The target is a superoxide dismutase from Eubacteriales, or possibly one domain of it. The binding site is a broad, mostly helical surface with aromatic, aliphatic and polar side chains.

Target sequence: MNSYYPFVNTPLPYAYNALEPFIDEKTMHLHHDRHLQTYIDNLNKVLEENPALQRFSLEELLTVWRRLPCRLQNPVRNNAGGVFSHRFYFNGMKEPAAPCSAPVLFREMTCRFGSPENFKALFKEAALSVFGSGYAWLVREHAYYLKHYNMRAAYIDAWFHVVNWSQAERRFCV

The starting design was a 72-residue minibinder with four strands and a helix: VTIETGPFELGGIDVPYISLRARRDDDDLVAVLFQFRDDDGSLLPGIVFRRVPADAPRDAAQARRIFLDAFR

A model of the two together, with the target as the first chain:
Amino acid sequence: MNSYYPFVNTPLPYAYNALEPFIDEKTMHLHHDRHLQTYIDNLNKVLEENPALQRFSLEELLTVWRRLPCRLQNPVRNNAGGVFSHRFYFNGMKEPAAPCSAPVLFREMTCRFGSPENFKALFKEAALSVFGSGYAWLVREHAYYLKHYNMRAAYIDAWFHVVNWSQAERRFCV
Amino acid sequence: VTIETGPFELGGIDVPYISLRARRDDDDLVAVLFQFRDDDGSLLPGIVFRRVPADAPRDAAQARRIFLDAFR
Repeated sequence: MNSYYPFVNTPLPYAYNALEPFIDEKTMHLHHDRHLQTYIDNLNKVLEENPALQRFSLEELLTVWRRLPCRLQNPVRNNAGGVFSHRFYFNGMKEPAAPCSAPVLFREMTCRFGSPENFKALFKEAALSVFGSGYAWLVREHAYYLKHYNMRAAYIDAWFHVVNWSQAERRFCV
Repeated sequence: VTIETGPFELGGIDVPYISLRARRDDDDLVAVLFQFRDDDGSLLPGIVFRRVPADAPRDAAQARRIFLDAFR
């Protein structure tokens, strides 16, 4: 893994359209080619101009930034944070066509929540109360609420289809 | 089954999360769904699972620890 300067935008672990229809190809291009690339370019520029920081890994930059000179704190935090969060996001997803390979986790979900379906329903219900409260609607437009409510619920439901369950189980079992 | 929400801090950034926790025998299964927020408001979700002792804390510090342990 590319953990030290110079950071490079490594290819996605799957094709840009591999997460369709749950996450569209245009969204994957936007996040990988535009957003992540911009964070990488900005982080590399900061580190090129400040060579002493090149000895820190990406994860270390997320902890040491508070001890840097004030002018470097936000650039390091924001750009290292952007690189870290996008890489974690991409690696936490997988092509949905592959069979489920997380037998330990799915057994745990069944034992503790009754079924994987009940588990997912609890998350969707909680997410709707936290991330997409009805209090955030444009006033009294029932159609606006339903659009945002459905998109948020559909987004979570769609994302569960592309979770890298094998990785989640490997991390769980360590 | 208990549900906890909040943000935890990672590198000075608040990371919203939802934690589901369910008991079985001597421990709890904890599942933390978290969302990084991109500069344009886009959400970058992830999920991690951990077993914890039944008396483990039910707070943001515990959610953060579960998250950090998962990427090591």

All structures and outcomes here were computed, with each change judged from a predicted interface, and nothing was measured. The parent sequence means the best design at the time of each trial.

Trial 1 was Glu9Asp + Arg50His + Ala70Glu, and its predicted affinity was about that of the parent sequence, which was kept. On the binder's helix, Glu70 retained alanine's contacts with target Arg171 and added a salt bridge to it. The shorter Asp9 lost its salt bridge to target Arg66, while position 50 stayed peripheral. Gain and loss may have cancelled, or neither mattered much.

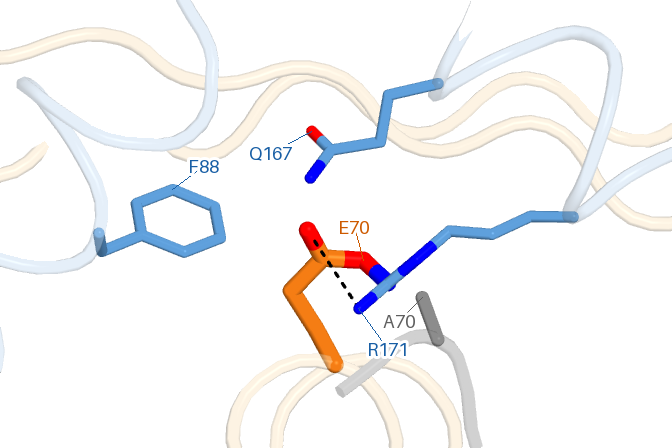
Ala70Glu is shown with the old side chain in gray, the new one in orange, and target Phe88, Gln167 and Arg171 in blue. Only one of the repeated predictions is pictured each time, with dashes for its possible hydrogen bonds; the text counts only contacts that most of the models share.

With Leu10Gly + Leu20Ile + Phe36Gly in trial 2, the binder was predicted to bind more loosely. Binder Leu10 had rested against target Phe84, and binder Phe36 against target Phe84, Ser85 and Phe88. The glycines gave up that packing, and Ile20 no longer reached target Leu122. Glycine also tends to destabilize strands, so both lost packing and a floppier sheet could have contributed.

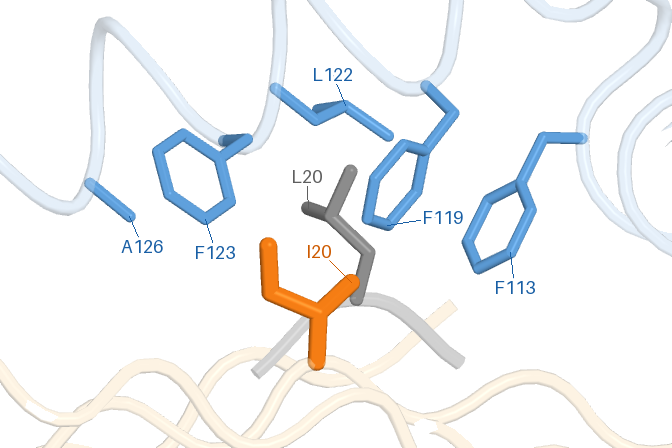
Leu20Ile is shown among target Phe113, Phe119, Leu122 and Phe123.

Introduced in trial 3, Leu20Phe + Phe34Tyr + Asp40Leu impaired predicted binding. The binder's Phe20 added target Ala126, its Tyr34 stayed against target Phe88, and its Leu40 added target Tyr39. However, binder Ile18 and Ala31 came away from target Phe123, and binder Asp38 lost its hydrogen bond to target His35. The added packing may have come at the neighbors' expense.

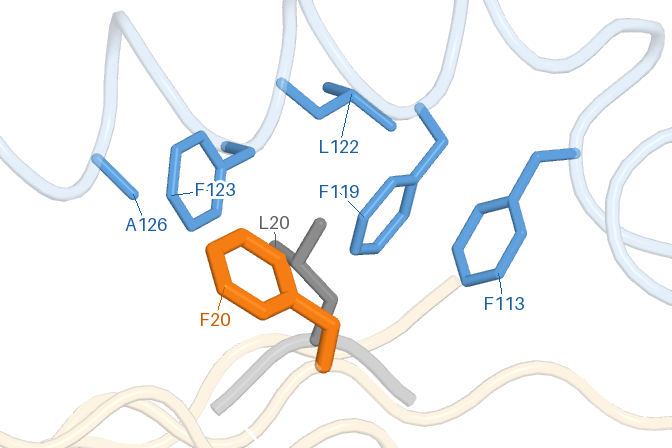
Leu20Phe is shown with target Phe113, Phe119, Leu122, Phe123 and Ala126.

For trial 4, Leu20Phe + Asp38Phe + Val48Thr, modelled affinity was lower than the parent sequence's. Asp38, on the binder's third strand, had hydrogen-bonded to target His35, Tyr39 and His86. Phenylalanine lay against the last two but could not supply those bonds, a plausible cause of the decline. Binder position 48 made no lasting contact either way.

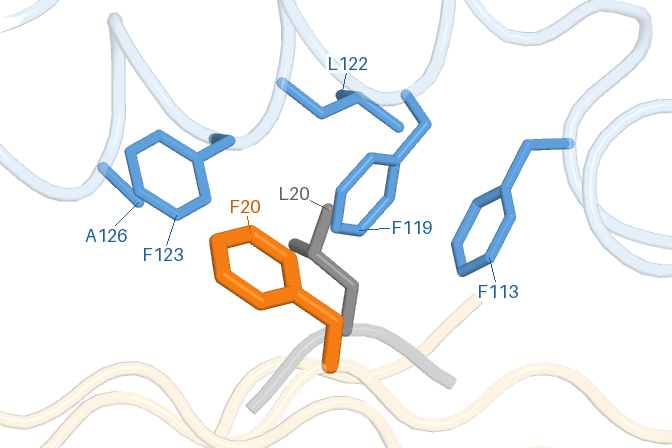
Target Phe113, Phe119, Leu122 and Phe123 are drawn around Leu20Phe.

Carrying Gly11Ala + Ile18Leu + Leu29Phe in trial 5, the binder was expected to bind much as before. Its Leu18 extended to target Val130 and Phe131, and its Phe29 to target Leu105, Met109, Phe113 and Phe119. Meanwhile, binder Ala11 traded a backbone hydrogen bond with target Trp65 for contact with target Leu62, and binder Leu20 and Ile47 lost target Phe119. The broader hydrophobic contact brought no net benefit.

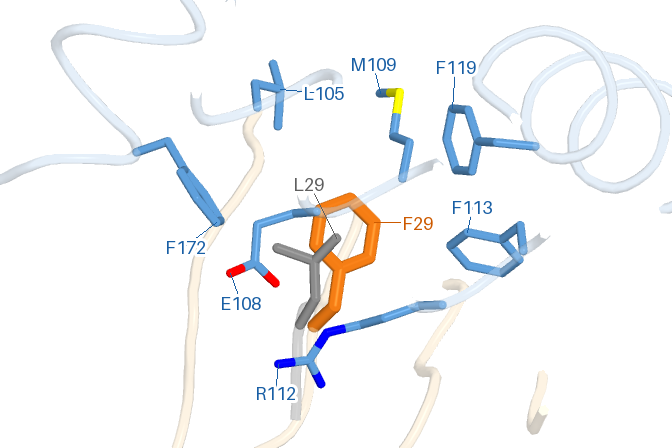
Leu29Phe is shown with target residues including Leu105, Met109, Phe113 and Phe172.

In trial 6, Glu9Trp + Asp28Thr + Arg51Ile had little effect on predicted binding. The binder lost salt bridges to target Arg66 and Glu108, although Ile51 still touched target Phe172 and removed a positive charge near target Arg112. Binder position 28 only grazed that arginine in either form. This suggests those salt bridges were dispensable.

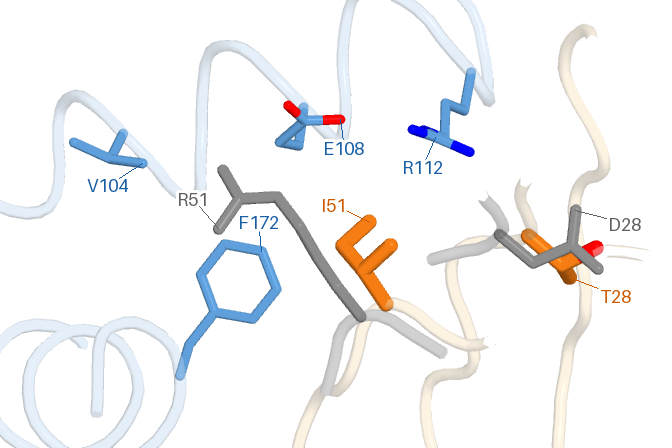
Arg51Ile and Asp28Thr are shown near target Glu108, Arg112 and Phe172.

Trial 7, Arg24Lys + Asp40Arg + Leu44Ile, came out below the parent sequence in computed affinity. Binder Lys24 lacked arginine's salt bridge to target Glu108, and the beta-branched Ile44 kept target His86 and Tyr89 but lost His31 and Ser85. With Arg40 nearby, binder Asp38 also lost its hydrogen bonds to target His35 and His86, again hinting that this polar patch mattered.

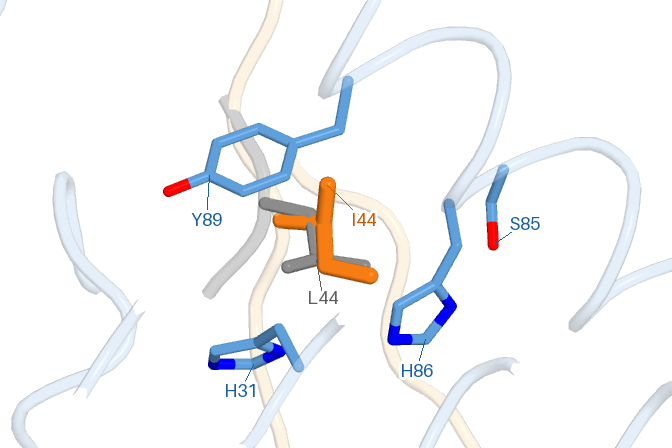
Leu44Ile is shown beside target His31, Ser85, His86 and Tyr89.

Once Pro45Gly + Arg51Tyr + Phe67Trp went in for trial 8, modelled binding was looser. Binder Pro45 had nestled against target Tyr89, Tyr155 and Trp159, packing that glycine lost. Binder Trp67 kept target Phe84 but lost Phe88. A hydrogen bond from binder Tyr51 to target Glu108 apparently did not compensate.

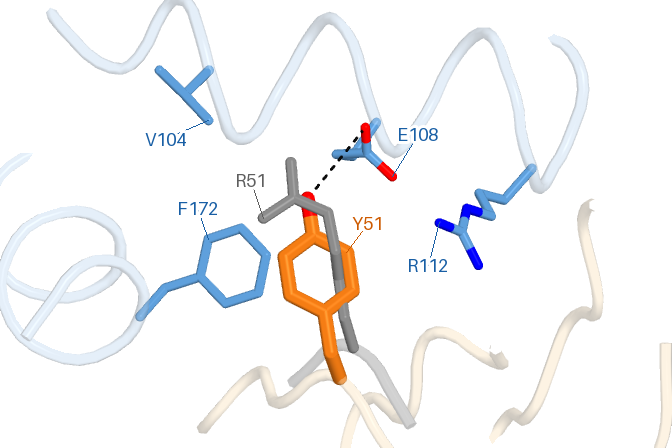
Arg51Tyr is shown with target Glu108, Arg112 and Phe172.

In trial 9, Pro16Asn + Phe67Tyr + Phe71Leu improved predicted binding, and this variant became the parent sequence. Binder Tyr67 remained against target Phe84 and Phe88 and added a hydrogen bond to target Ser85, a good use of a ring bearing a hydroxyl. Binder Leu71 kept both phenylalanines and added target Arg87, while Asn16 reached target Trp137 where proline had made no stable contact. Any of the three could have driven the gain.

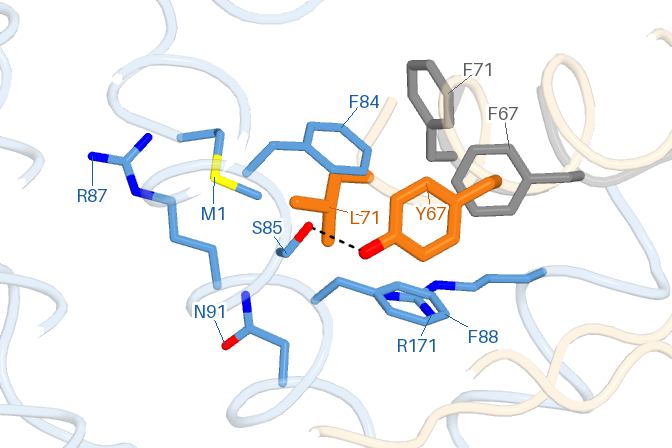
Phe71Leu and Phe67Tyr are shown against target Phe84, Ser85, Arg87 and Phe88.

Trial 10, Leu20Phe + Gln35Asn + Arg50Ser, roughly matched the new parent sequence in predicted affinity and was not kept. Binder Phe20 exchanged target Phe119 for Ala126, Asn35 met target Phe131, and Ser50 lost a hydrogen bond to the backbone of target Arg171. Phenylalanine therefore seemed tolerable at position 20, which shifts suspicion toward its companions in trials 3 and 4.

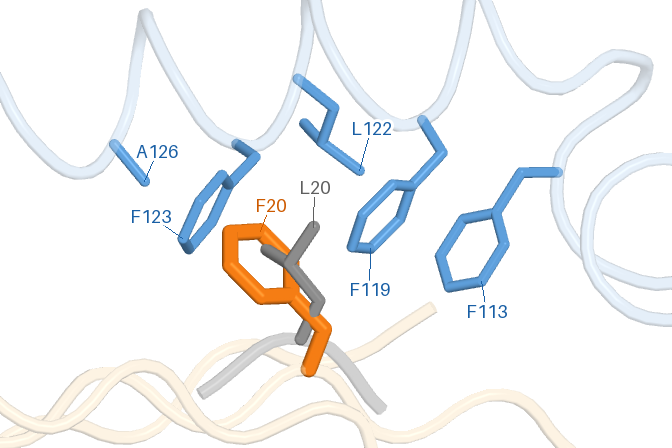
Leu20Phe is drawn alongside target Phe113, Phe119, Phe123 and Ala126.

With Asp28Asn + Leu71Met + Arg72Gln in trial 11, the binder was computed to bind about as before, and the parent sequence stood. Binder Met71 preserved leucine's contacts and added target Asn91, while positions 28 and 72 hardly engaged the target. Another flexible hydrophobic side chain apparently served equally well at 71.

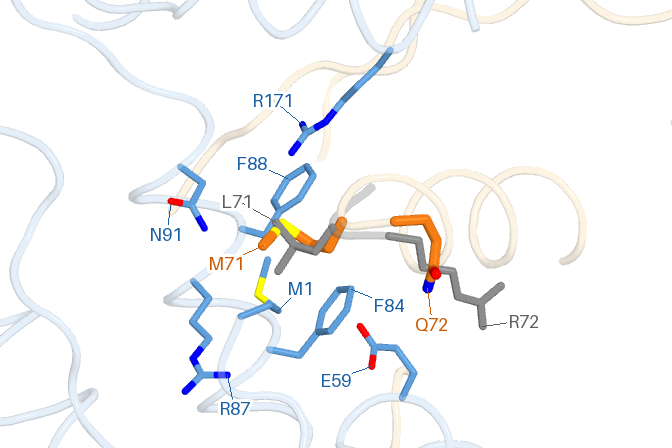
Leu71Met and Arg72Gln are shown near target Glu59, Phe84, Arg87, Phe88 and Asn91.

In trial 12, Phe8His + Asn16Gln + Arg24His weakened predicted binding. Binder Gln16 moved from target Trp137 to Phe131, His24 lost the salt bridge to target Glu108, and the unchanged Tyr67 lost its hydrogen bond to target Ser85. Binder position 8 had no persistent target contact, so any effect there was presumably indirect.

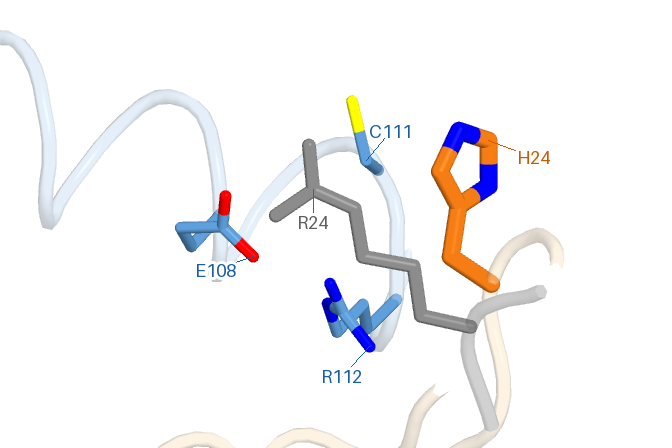
Arg24His is shown beside target Glu108, Cys111 and Arg112.

For trial 13, Ala22Val + Ile47Trp + Arg72His, predicted affinity fell far below the parent sequence's. Binder Val22 kept alanine's contacts, and position 72 had been marginal already. On the fourth strand, Trp47 retained target Phe119, Phe123 and Trp159 and added Phe160 and Val163, while binder Leu20 lost target Phe119. The contacts alone do not explain so large a drop, though the indole may have crowded this aromatic pocket.

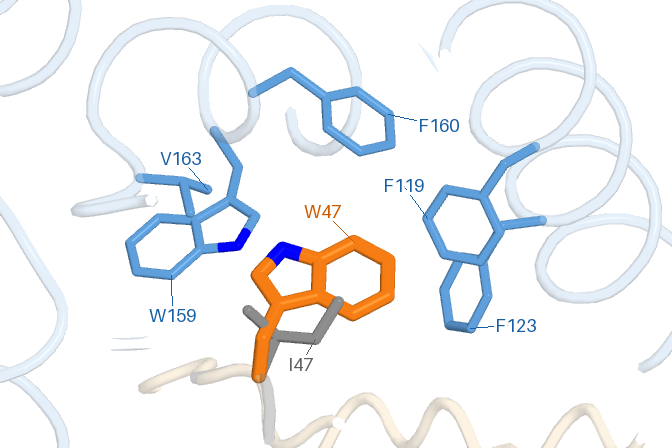
Ile47Trp is shown among target Phe119, Phe123, Trp159, Phe160 and Val163.

With Asp27Glu + Arg51Val + Leu68Asn in trial 14, the binder was expected to bind much more loosely. Its Glu27 had a backbone hydrogen bond to target Arg112 in place of a salt bridge, and Val51 lost the bridge to target Glu108. On the helix, Asn68 gave up leucine's packing against target Leu62 and Phe84. Since a similar replacement at 51 was tolerated in trial 6, the lost hydrophobic contact at 68 is a likelier culprit, though it was not isolated.

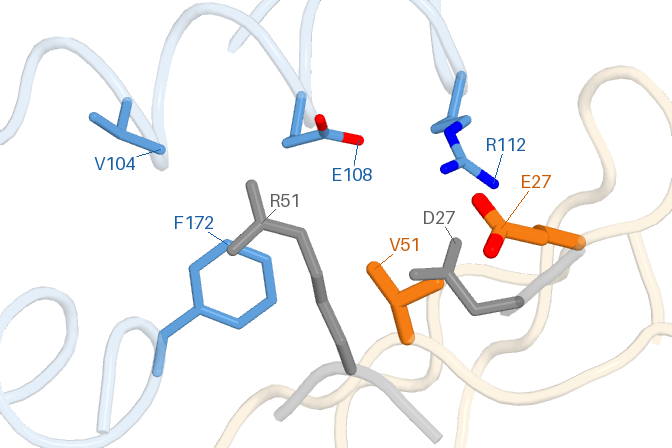
Arg51Val and Asp27Glu are shown with target Glu108, Arg112 and Phe172.

Introduced in trial 15, Leu10Val + Gly12Ala + Pro45Asn strengthened predicted binding and was carried forward into the parent sequence. Binder Val10 stayed against target Leu62, and Ala12 formed a backbone-to-backbone hydrogen bond with target Arg77 while touching target Asn78. Binder Gly11 also bonded to that arginine, and Ile13 reached target Ser85. Better seating of this loop may have outweighed the losses, which included salt bridges to target Glu108 and Arg112. Binder Asn45 kept only target Trp159, so proline's wider packing was apparently not essential, despite trial 8.

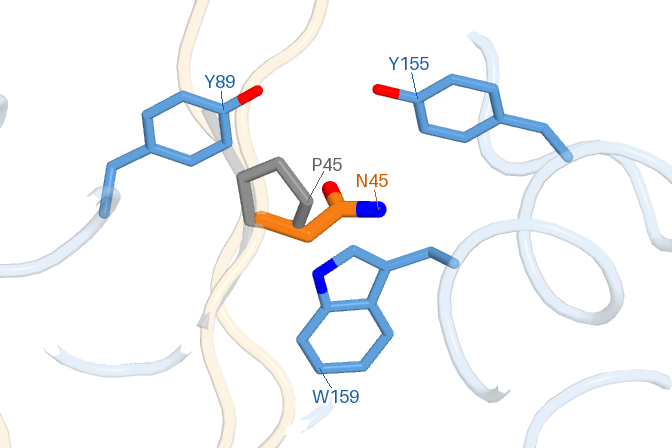
Pro45Asn is shown next to target Tyr89, Tyr155 and Trp159.

Trial 16, Glu9Arg + Leu20Pro + Leu71Gln, had far lower computed affinity than that parent sequence. Binder Arg9 put a like charge beside target Arg77, where there had been a salt bridge. Binder Pro20 lost target Phe119, Leu122 and Phe123, and proline also lacks the backbone NH used in strand pairing. Binder Gln71 held only target Phe84 and Phe88. All three replacements were plausible liabilities.

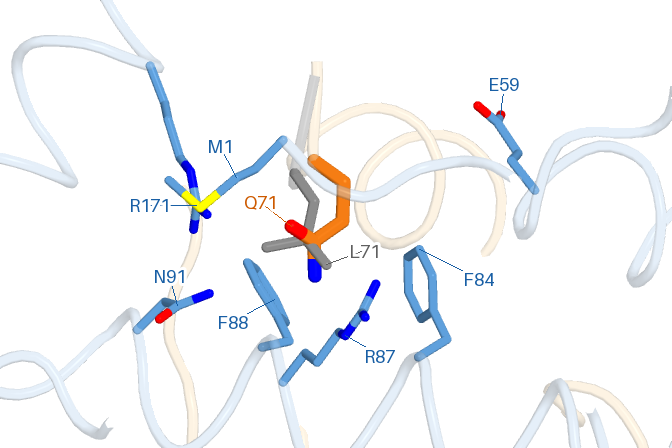
Leu71Gln is shown with target Met1, Phe84, Arg87, Phe88 and Asn91.

Once Gly11Gln + Asp39Tyr + Leu71Glu went in for trial 17, modelled binding was much looser. Binder positions 11 and 12 lost their backbone bonds to target Arg77, and the new tyrosine replaced a hydrogen bond to the target's own Tyr39 with packing. Binder Glu71 gained a salt bridge to target Arg171 but kept only target Phe84 as a packing partner, probably a poor trade on this hydrophobic surface.

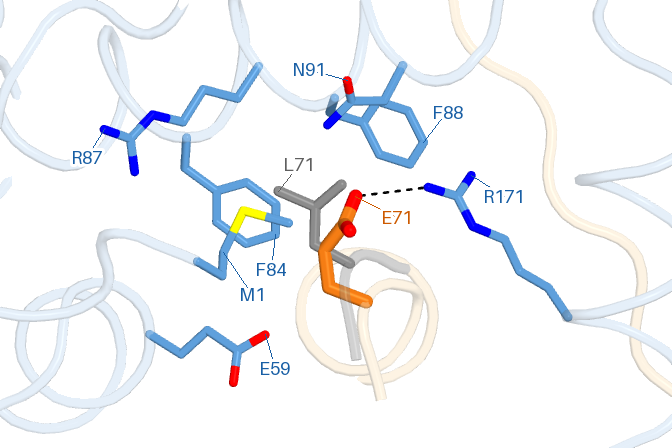
Leu71Glu is shown near target Phe84, Phe88 and Arg171.

In trial 18, Val1Trp + Gly11Phe + Arg23Lys sharply impaired predicted binding. Binder Trp1 added target Leu122, and position 23 lost only a glancing contact. Binder Phe11 lay against target Leu62, Arg77 and Gly81, but the loop's backbone bonds to that arginine disappeared, and binder Ile13 left target Gly81 and Gly82. Alanine at 11 had been tolerated in an earlier parent sequence, so larger side chains may be what unseats the loop.

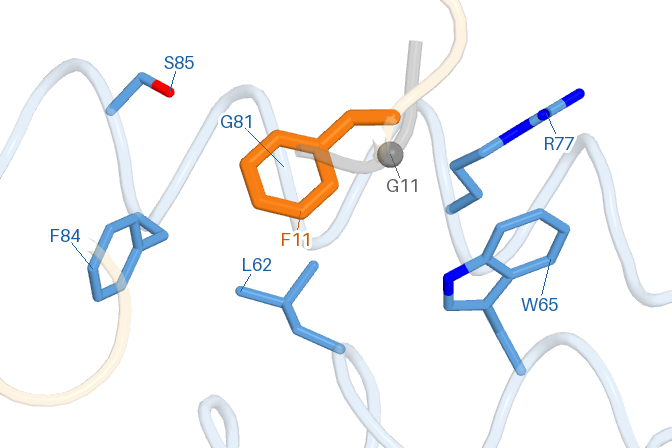
Gly11Phe is shown among target Leu62, Trp65, Arg77 and Gly81.

The best design overall came from trial 15 and carried Leu10Val + Gly12Ala + Pro16Asn + Pro45Asn + Phe67Tyr + Phe71Leu. It was predicted to bind far better than the starting design, with a confidently modelled interface.

Final sequence: VTIETGPFEVGAIDVNYISLRARRDDDDLVAVLFQFRDDDGSLLNGIVFRRVPADAPRDAAQARRIYLDALR

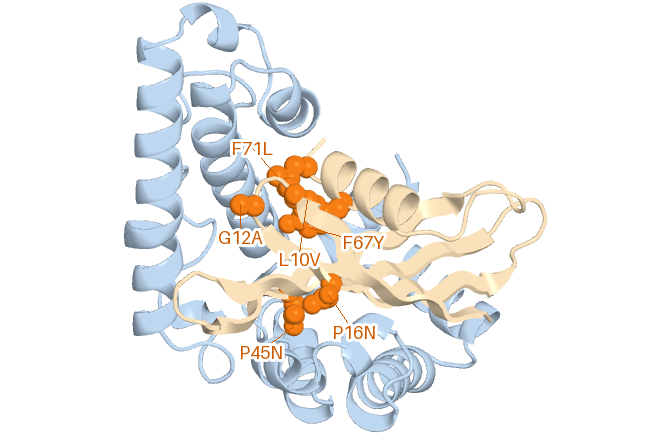
The final complex is shown with the target in pale blue, the binder in pale orange, and side chains that differ from the start as orange spheres.

For this target, the predictions favor a hydrophobic sheet face, with binder Ile18, Leu20, Leu33, Ile47 and Phe49 covering the region around target Phe119, Phe123 and Trp159. Around target Phe84 and Phe88, they favor tyrosine at binder position 67, leucine at 68, and leucine or methionine at 71. The preferred polar contacts are binder Asp38 bonding to target His35 and His86, and a compact Gly11 and Ala12 loop offering its backbone to target Arg77.

Replacements were always made in groups, so advice on single positions remains an inference. Within that limit, the predictions argue against bulk at binder positions 11 and 47, proline at 20, glycine in place of packed strand residues, and polar side chains at 68 or 71. Extra contacts or peripheral salt bridges were no reliable route to better predicted binding.